# Side-chain replacements in an antibody Fv against a MafI family immunity protein

The target was a MafI family immunity protein, possibly a single domain of it.

Target sequence: MDWDELNGKLRGVVLEVAHLLLPAEVQDIWEYIDYDEPGLAFETLCTQLHEHDSVVSADTVGRLREVGSAMDLEPRQWQILRVSN

Starting Fv, numbered sequentially along each chain: VH: DVQLQESGPSLVKPSQTLSLTCSVTGDSYTNTNWSWIRKFPGNRLEYMGYVNFFQEGNYNPSLKSRISITRDTSKNQYYLDLNSVTTEDTATYYCANNALQYWGQGTLVTVSA VL: DIVLTQSPATLSVTPGNSVSLSCRASQSVDRKLHWYQQKSHESPRLLIKFASRSVSGIPSRFSGSGSGTDFTLSINSVETEDFGMYFCQQHENKPSTFGGGTKLEIK

The predicted pose of the binder on its target:
Amino acid sequence: MDWDELNGKLRGVVLEVAHLLLPAEVQDIWEYIDYDEPGLAFETLCTQLHEHDSVVSADTVGRLREVGSAMDLEPRQWQILRVSN
Amino acid sequence: DVQLQESGPSLVKPSQTLSLTCSVTGDSYTNTNWSWIRKFPGNRLEYMGYVNFFQEGNYNPSLKSRISITRDTSKNQYYLDLNSVTTEDTATYYCANNALQYWGQGTLVTVSA
Amino acid sequence: DIVLTQSPATLSVTPGNSVSLSCRASQSVDRKLHWYQQKSHESPRLLIKFASRSVSGIPSRFSGSGSGTDFTLSINSVETEDFGMYFCQQHENKPSTFGGGTKLEIK
């Protein structure tokens, strides 16, 4: 996975779950992406999903795992999320 | 919170390589990219570049042949190498995150014979 | 490179009065224009991001406006701690560039 592919996958998952977050949180995430800070954007996304006690699909967790693993981020960030069946 | 500190020599001779270290402490920011910026005498700021998670540099074209920015994520340290310096490279050097929200204290580097 | 032209170069003001600082870009930077304060012996401090968005911990007397090529930083009721240098910065086009700065000083 190259840098452009990583950012594309990150943007896709943000769009998918943006409705689960406050508008200001979504804006902060997009700002991080715009600053070329996908690691901070990802961490913020996962943290805010968790703080809102959000429920996400298994496919969504899979996308988060793919992106987070590509950046060698701590797996706990997506592993603690509540998953729907 | 995050704290940034630049370190390295304060005096470098012309034609040598300027080498600086940015040390990041506080909250774990291993998932953050860090930039280098310099301020010349006379208050002119120049964005120098950054390095991403994949060790790929993104450099100001004016410095491209002379600059190298690298990272050691295990030490939470970021390095600037600027080759073949001249007196025109005399400046205060800062590290900052890519959003330029958190800045180091700055370190003055003088290039002089 | 995008050139950012700040005016005036120096602005003298009596505390309590309001001021506006200008930043003009040589081509459109959309809203990717940010404002910084730098006091003597300090590092730059982010005041306003994306032309007009507030930054946590920055007094509400600081505000920004504009888009495209013309941008303004406004300071309502200047306080003595506001004196120093002010820079605009764009990141629409690489390399990111800064304006030449405006010095805000006591009248």

All structures and all rises and falls in binding were computed, and none was checked by experiment.

## CDR-H2, facing W3 and D36

The first trial made the replacement VH F53L, and computed binding went up. Like the phenylalanine, the leucine rested against the target's W3 and M71, so this hydrophobic patch apparently did not require a ring and may have accommodated the smaller side chain more easily. Elsewhere, VL H34 gained a hydrogen bond to target Y35. This design became the current lead.

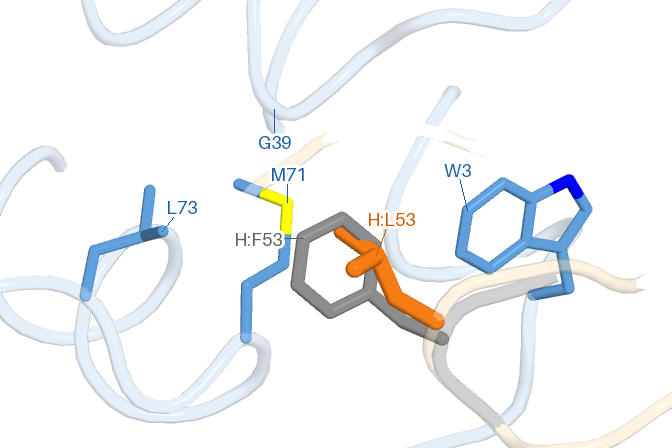
VH F53L beside target W3, M71 and L73, with the old side chain gray, the new one orange and target residues blue. These views use one predicted model apiece and draw its polar contacts as dashes; only those that persist from model to model count as bonds in the text.

VH Y50F left computed binding about the same. Removing the hydroxyl cost a hydrogen bond to target D36, although the ring still lay against that residue. The VL H34 bond to Y35 also disappeared, while VH N98 gained a bond to the D36 backbone and VL K32 a salt bridge with target D34. These shifts may have cancelled out, and the tyrosine was kept.

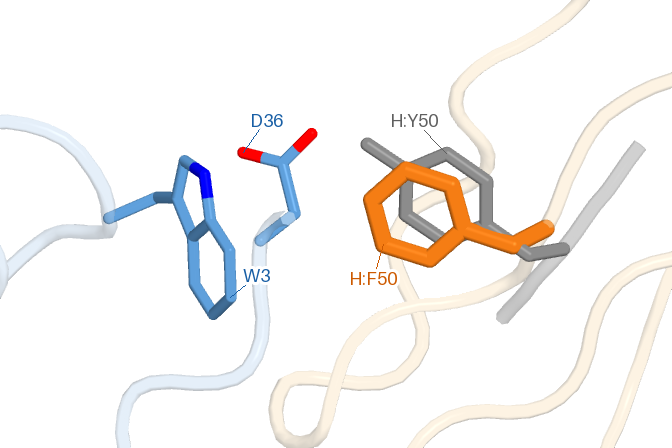
VH Y50F with target W3 and D36.

## CDR-L2 and the helix bearing E31

With VL R53M, computed binding dropped sharply. The arginine had lain against target Q27 and E31 and formed salt bridges with D28 and E31. The methionine variant could not be placed reliably on the target, so its contacts were unknown. A nonpolar side chain was plausibly a poor match for this polar surface.

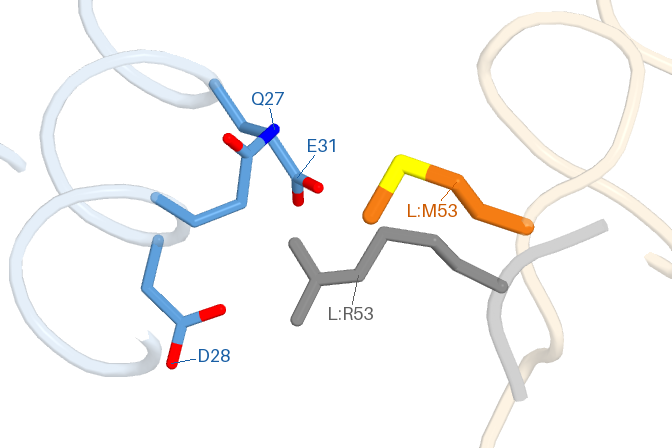
VL R53M with target Q27, D28 and E31.

Reversing the charge with VL R53E made little difference to computed binding. The glutamate gave up the salt bridges and sat near the like-charged E31, but it formed a hydrogen bond with Q27. Taken together, the two replacements suggested that a polar side chain mattered more here than a positive charge. The current lead retained R53.

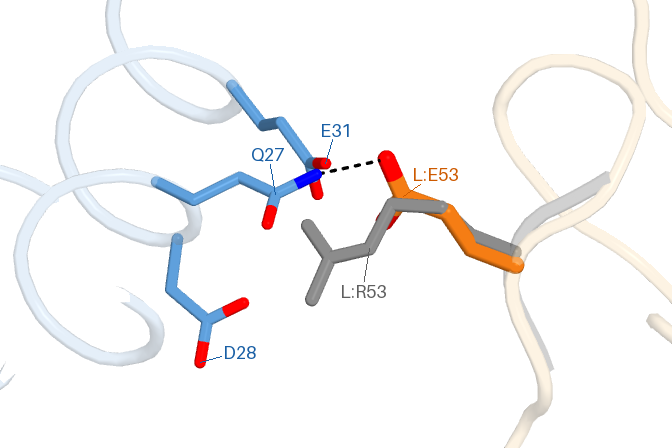
VL R53E with target Q27, D28 and E31.

## The VH loops around W3, E37 and L40

The next trial combined VH T32E and VH N52L, and computed binding fell steeply. T32 had hydrogen-bonded to target E37 and touched L40, while N52 had leaned on W3. No dependable model of the new complex emerged. An acid beside E37 may have been repelled, but the leucine could also have been responsible. Neither replacement was adopted.

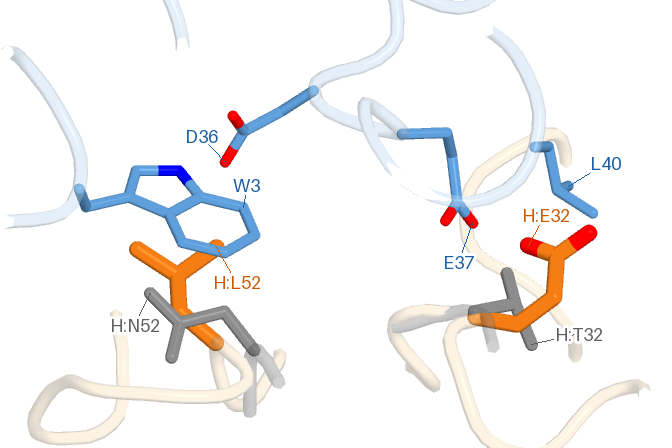
VH T32E and N52L, laid onto the earlier design's pose, with target W3, D36, E37 and L40.

Computed binding rose when VH F54L, VH N98P and VL S96Y were introduced together. F54 had reached target D2, W3, L6 and A70, whereas the leucine kept only W3. N98 had hydrogen-bonded to E37 and the backbone of Y35, but proline, which has no backbone NH to donate, merely brushed Y35. VL Y96 grazed Y35 and D36, where serine had made no lasting contact.

The clearer gains lay next door in CDR-H3: VH N97 formed a hydrogen bond with E37, VH A99 met target Y32, and VH L100 met L40. The rigid proline may have reshaped that loop, though no single replacement could be credited. All three passed into the current lead.

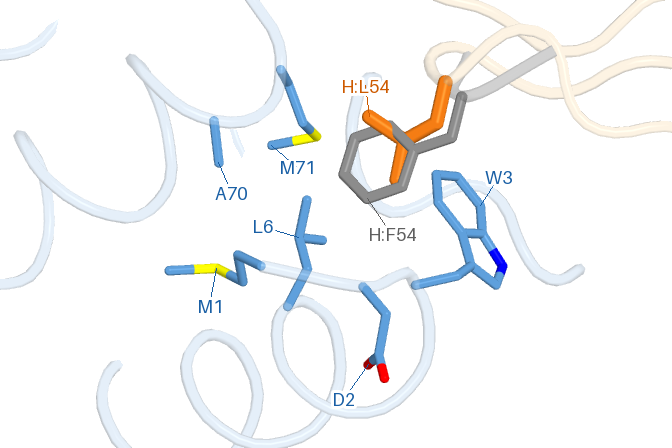
VH F54L among target D2, W3, L6, A70 and M71.

A trial of VH N33W, VH N52S and VH L54S sent computed binding far down. N33 had hydrogen-bonded to the backbone of target D36 and, through its own backbone, to E37. N52 and L54 had both touched W3. The variant's position on the target was too uncertain to interpret. Tryptophan may have crowded the D36–E37 loop, or the small serines may have left W3 poorly covered. The set was discarded.

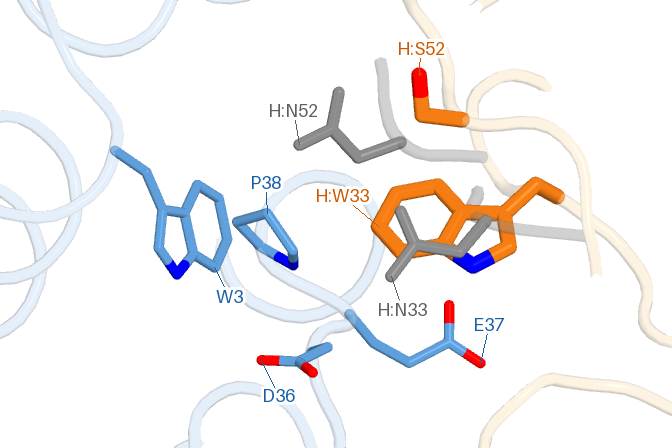
VH N33W and N52S with target W3, D36, E37 and P38.

VH N31H and VH L100F, together with the reversion VL Y96S, lowered computed binding. The histidine preserved the asparagine's hydrogen bond to target E43 and its contact with L73, and the phenylalanine still touched L40. However, serine lost the light contact with Y35 and D36, VH A99 came away from target Y32, and VH Y50 no longer packed against D36. Looser packing there might have outweighed small gains by VH T32 and L54. The current lead was unchanged.

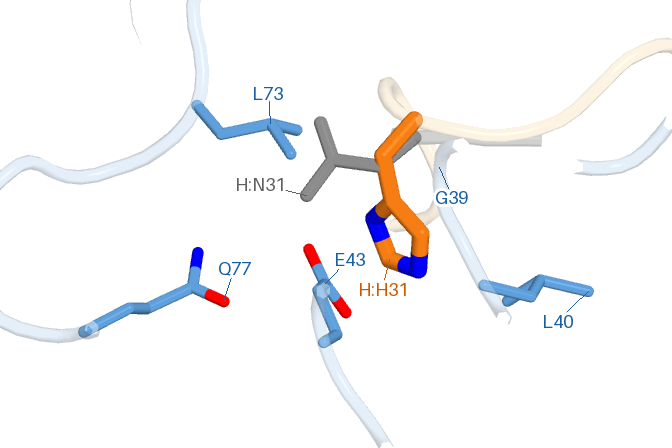
VH N31H with target L40, E43 and L73.

Computed binding also went down with VH N33D and VH N52T. Threonine maintained the contact with target W3. Aspartate kept the backbone bond to E37 and touched W3, but it lost the bond to the D36 backbone and brought a negative charge close to both acids. Repulsion and the missing amide donor offered a likely, though untested, explanation. Both asparagines stayed.

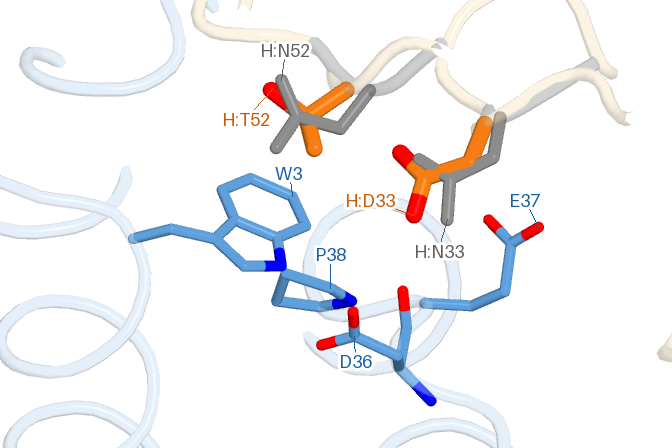
VH N33D and N52T with target W3, D36 and E37.

## The rim and the surroundings of Y35

Pairing VH T30R with VL R31D raised computed binding. Neither original residue had a persistent target contact. The new arginine just reached target E74, and the aspartate touched nothing consistently. VL K49 gained packing against E31, while VL R53 lost its packing there and its salt bridge with D28. Attraction to the acidic rim around E74 may have helped, but the contacts did not clearly account for the rise. Both replacements joined the current lead.

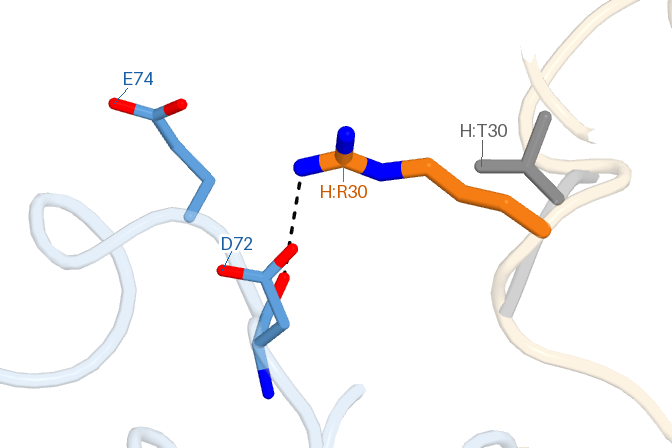
VH T30R near target D72 and E74.

VH Q55G with VL H91S brought computed binding down. VH position 55 stayed clear of the target, and the serine still touched target Y35, as the histidine had. VH N31 even gained a backbone bond with L40. The contacts left the decline unexplained, although glycine may have made CDR-H2 more flexible. The pair was not kept.

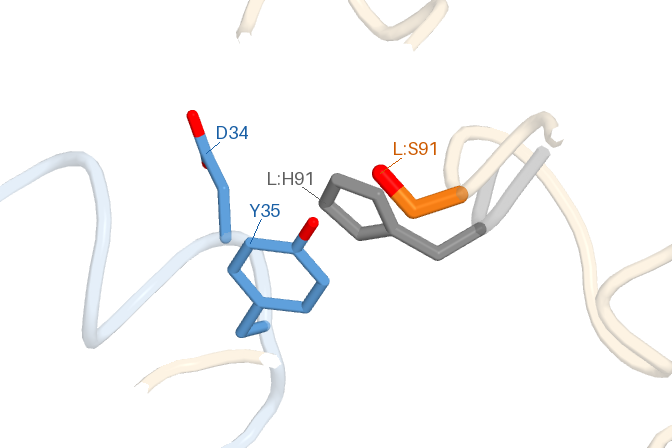
VL H91S, from the trial with VH Q55G, beside target D34 and Y35.

When VL H91S was instead combined with VH Y29K, computed binding held roughly level. Neither residue at VH position 29 engaged the target, and S91 again touched Y35. Nearby, VL Q89 hydrogen-bonded to Y35, VL Y96 settled against it, and VL K94 met D36. The histidine thus seemed dispensable in this combination, but the current lead remained as it was.

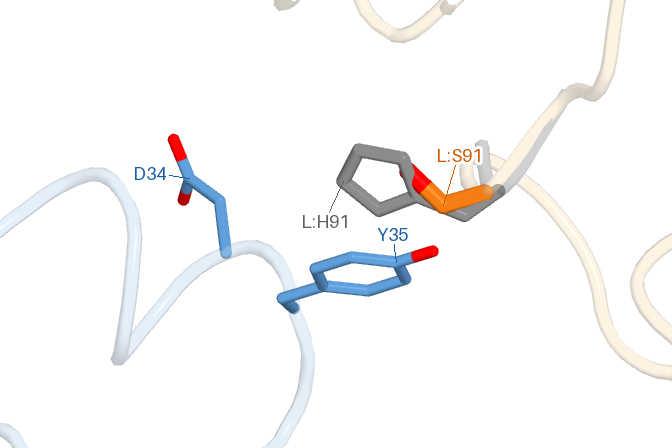
VL H91S, from the trial with VH Y29K, beside target D34 and Y35.

## CDR-H1 and neighbouring loops

On its own, VH T32D caused a large fall in computed binding. Aspartate touched target L40 just as threonine had, so the contacts showed no obvious cause. A charge against a leucine and near E37 was probably costly, a reading that also fitted the earlier trial containing T32E. The threonine was retained.

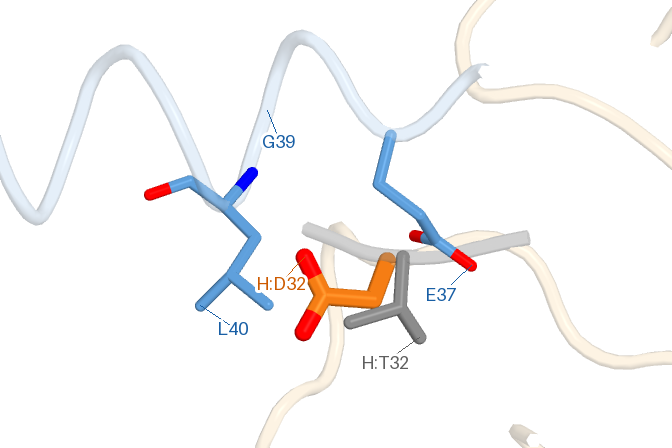
VH T32D with target E37, G39 and L40.

Computed binding declined with VH Y29K and VL V55A. Neither position made steady contact with the target before or after, so any effect was presumably indirect, perhaps through loop support. Since Y29K had appeared in a neutral trial, suspicion fell on V55A, although neither was tested alone. Both were set aside.

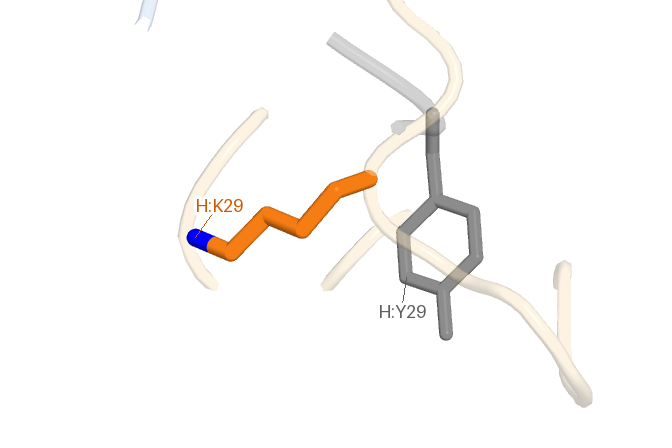
VH Y29K, with the old binder laid onto the new pose and no target residue close enough to draw.

The combination of VH P98I and VL K32T drove computed binding sharply down. Where proline had only skimmed target Y35, isoleucine packed against E37 and made a backbone bond to it. Threonine lost the lysine's contact with target D34, while VH N31, T32 and L54 all gained contacts. Losing the proline's rigidity, the positive charge near D34, or both may have outweighed those additions. Neither replacement was carried forward.

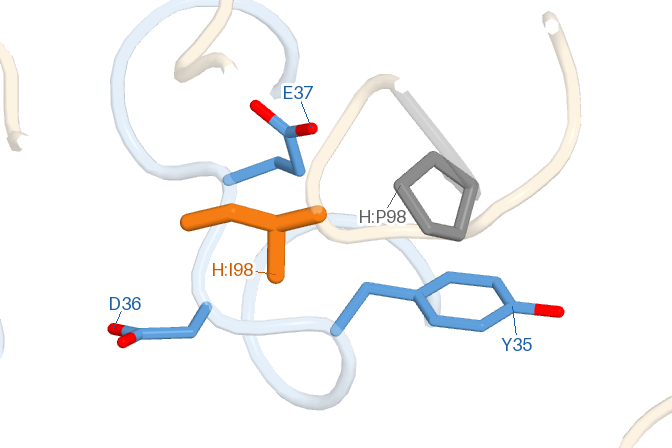
VH P98I, with the old binder laid onto the new pose, beside target Y35, D36 and E37.

## The interface as a whole

The best design carried VH T30R, F53L, F54L and N98P with VL R31D and S96Y. Its computed binding was far above that of the starting Fv, and its interface was predicted with confidence.

Final sequence: VH: DVQLQESGPSLVKPSQTLSLTCSVTGDSYRNTNWSWIRKFPGNRLEYMGYVNLLQEGNYNPSLKSRISITRDTSKNQYYLDLNSVTTEDTATYYCANPALQYWGQGTLVTVSA VL: DIVLTQSPATLSVTPGNSVSLSCRASQSVDDKLHWYQQKSHESPRLLIKFASRSVSGIPSRFSGSGSGTDFTLSINSVETEDFGMYFCQQHENKPYTFGGGTKLEIK

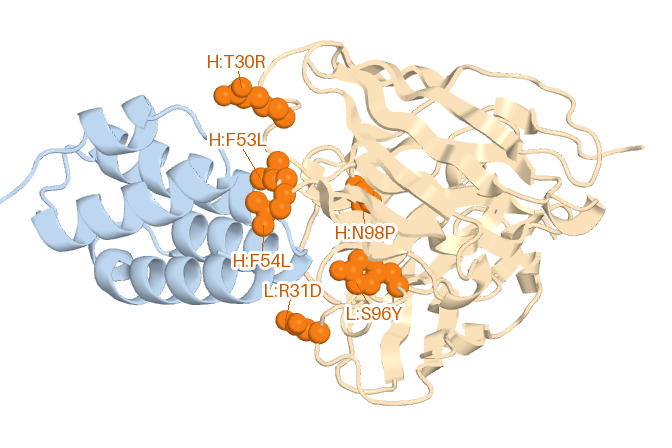
The whole final complex, with the target pale blue, the binder pale orange and side chains that differ from the start as orange spheres.

The predictions favored moderate-sized hydrophobic side chains over the target's W3 and M71, notably leucine at VH 53, accompanied by N52 and L54. Along the target's D36–E37 loop they favored neutral polar residues, with VH N33 and N97 supplying hydrogen bonds and T32 resting on L40. A CDR-H3 containing P98 let A99 and L100 cover target Y32, Y35 and L40, while VL H34 and H91 also packed against Y35.

The target's outlying acids were met by basic residues: VL K32 at D34, VL K94 at D36, and VL K49 and R53 at E31. At VL 53, polarity appeared to matter more than charge.

The predictions argued most directly against an acid at VH 32 and methionine at VL 53. With less certainty, because the replacements came in groups, they disfavored an acid or a bulky ring at VH 33 and the loss of VH P98 or VL K32. Extra contacts alone were a poor guide to computed binding.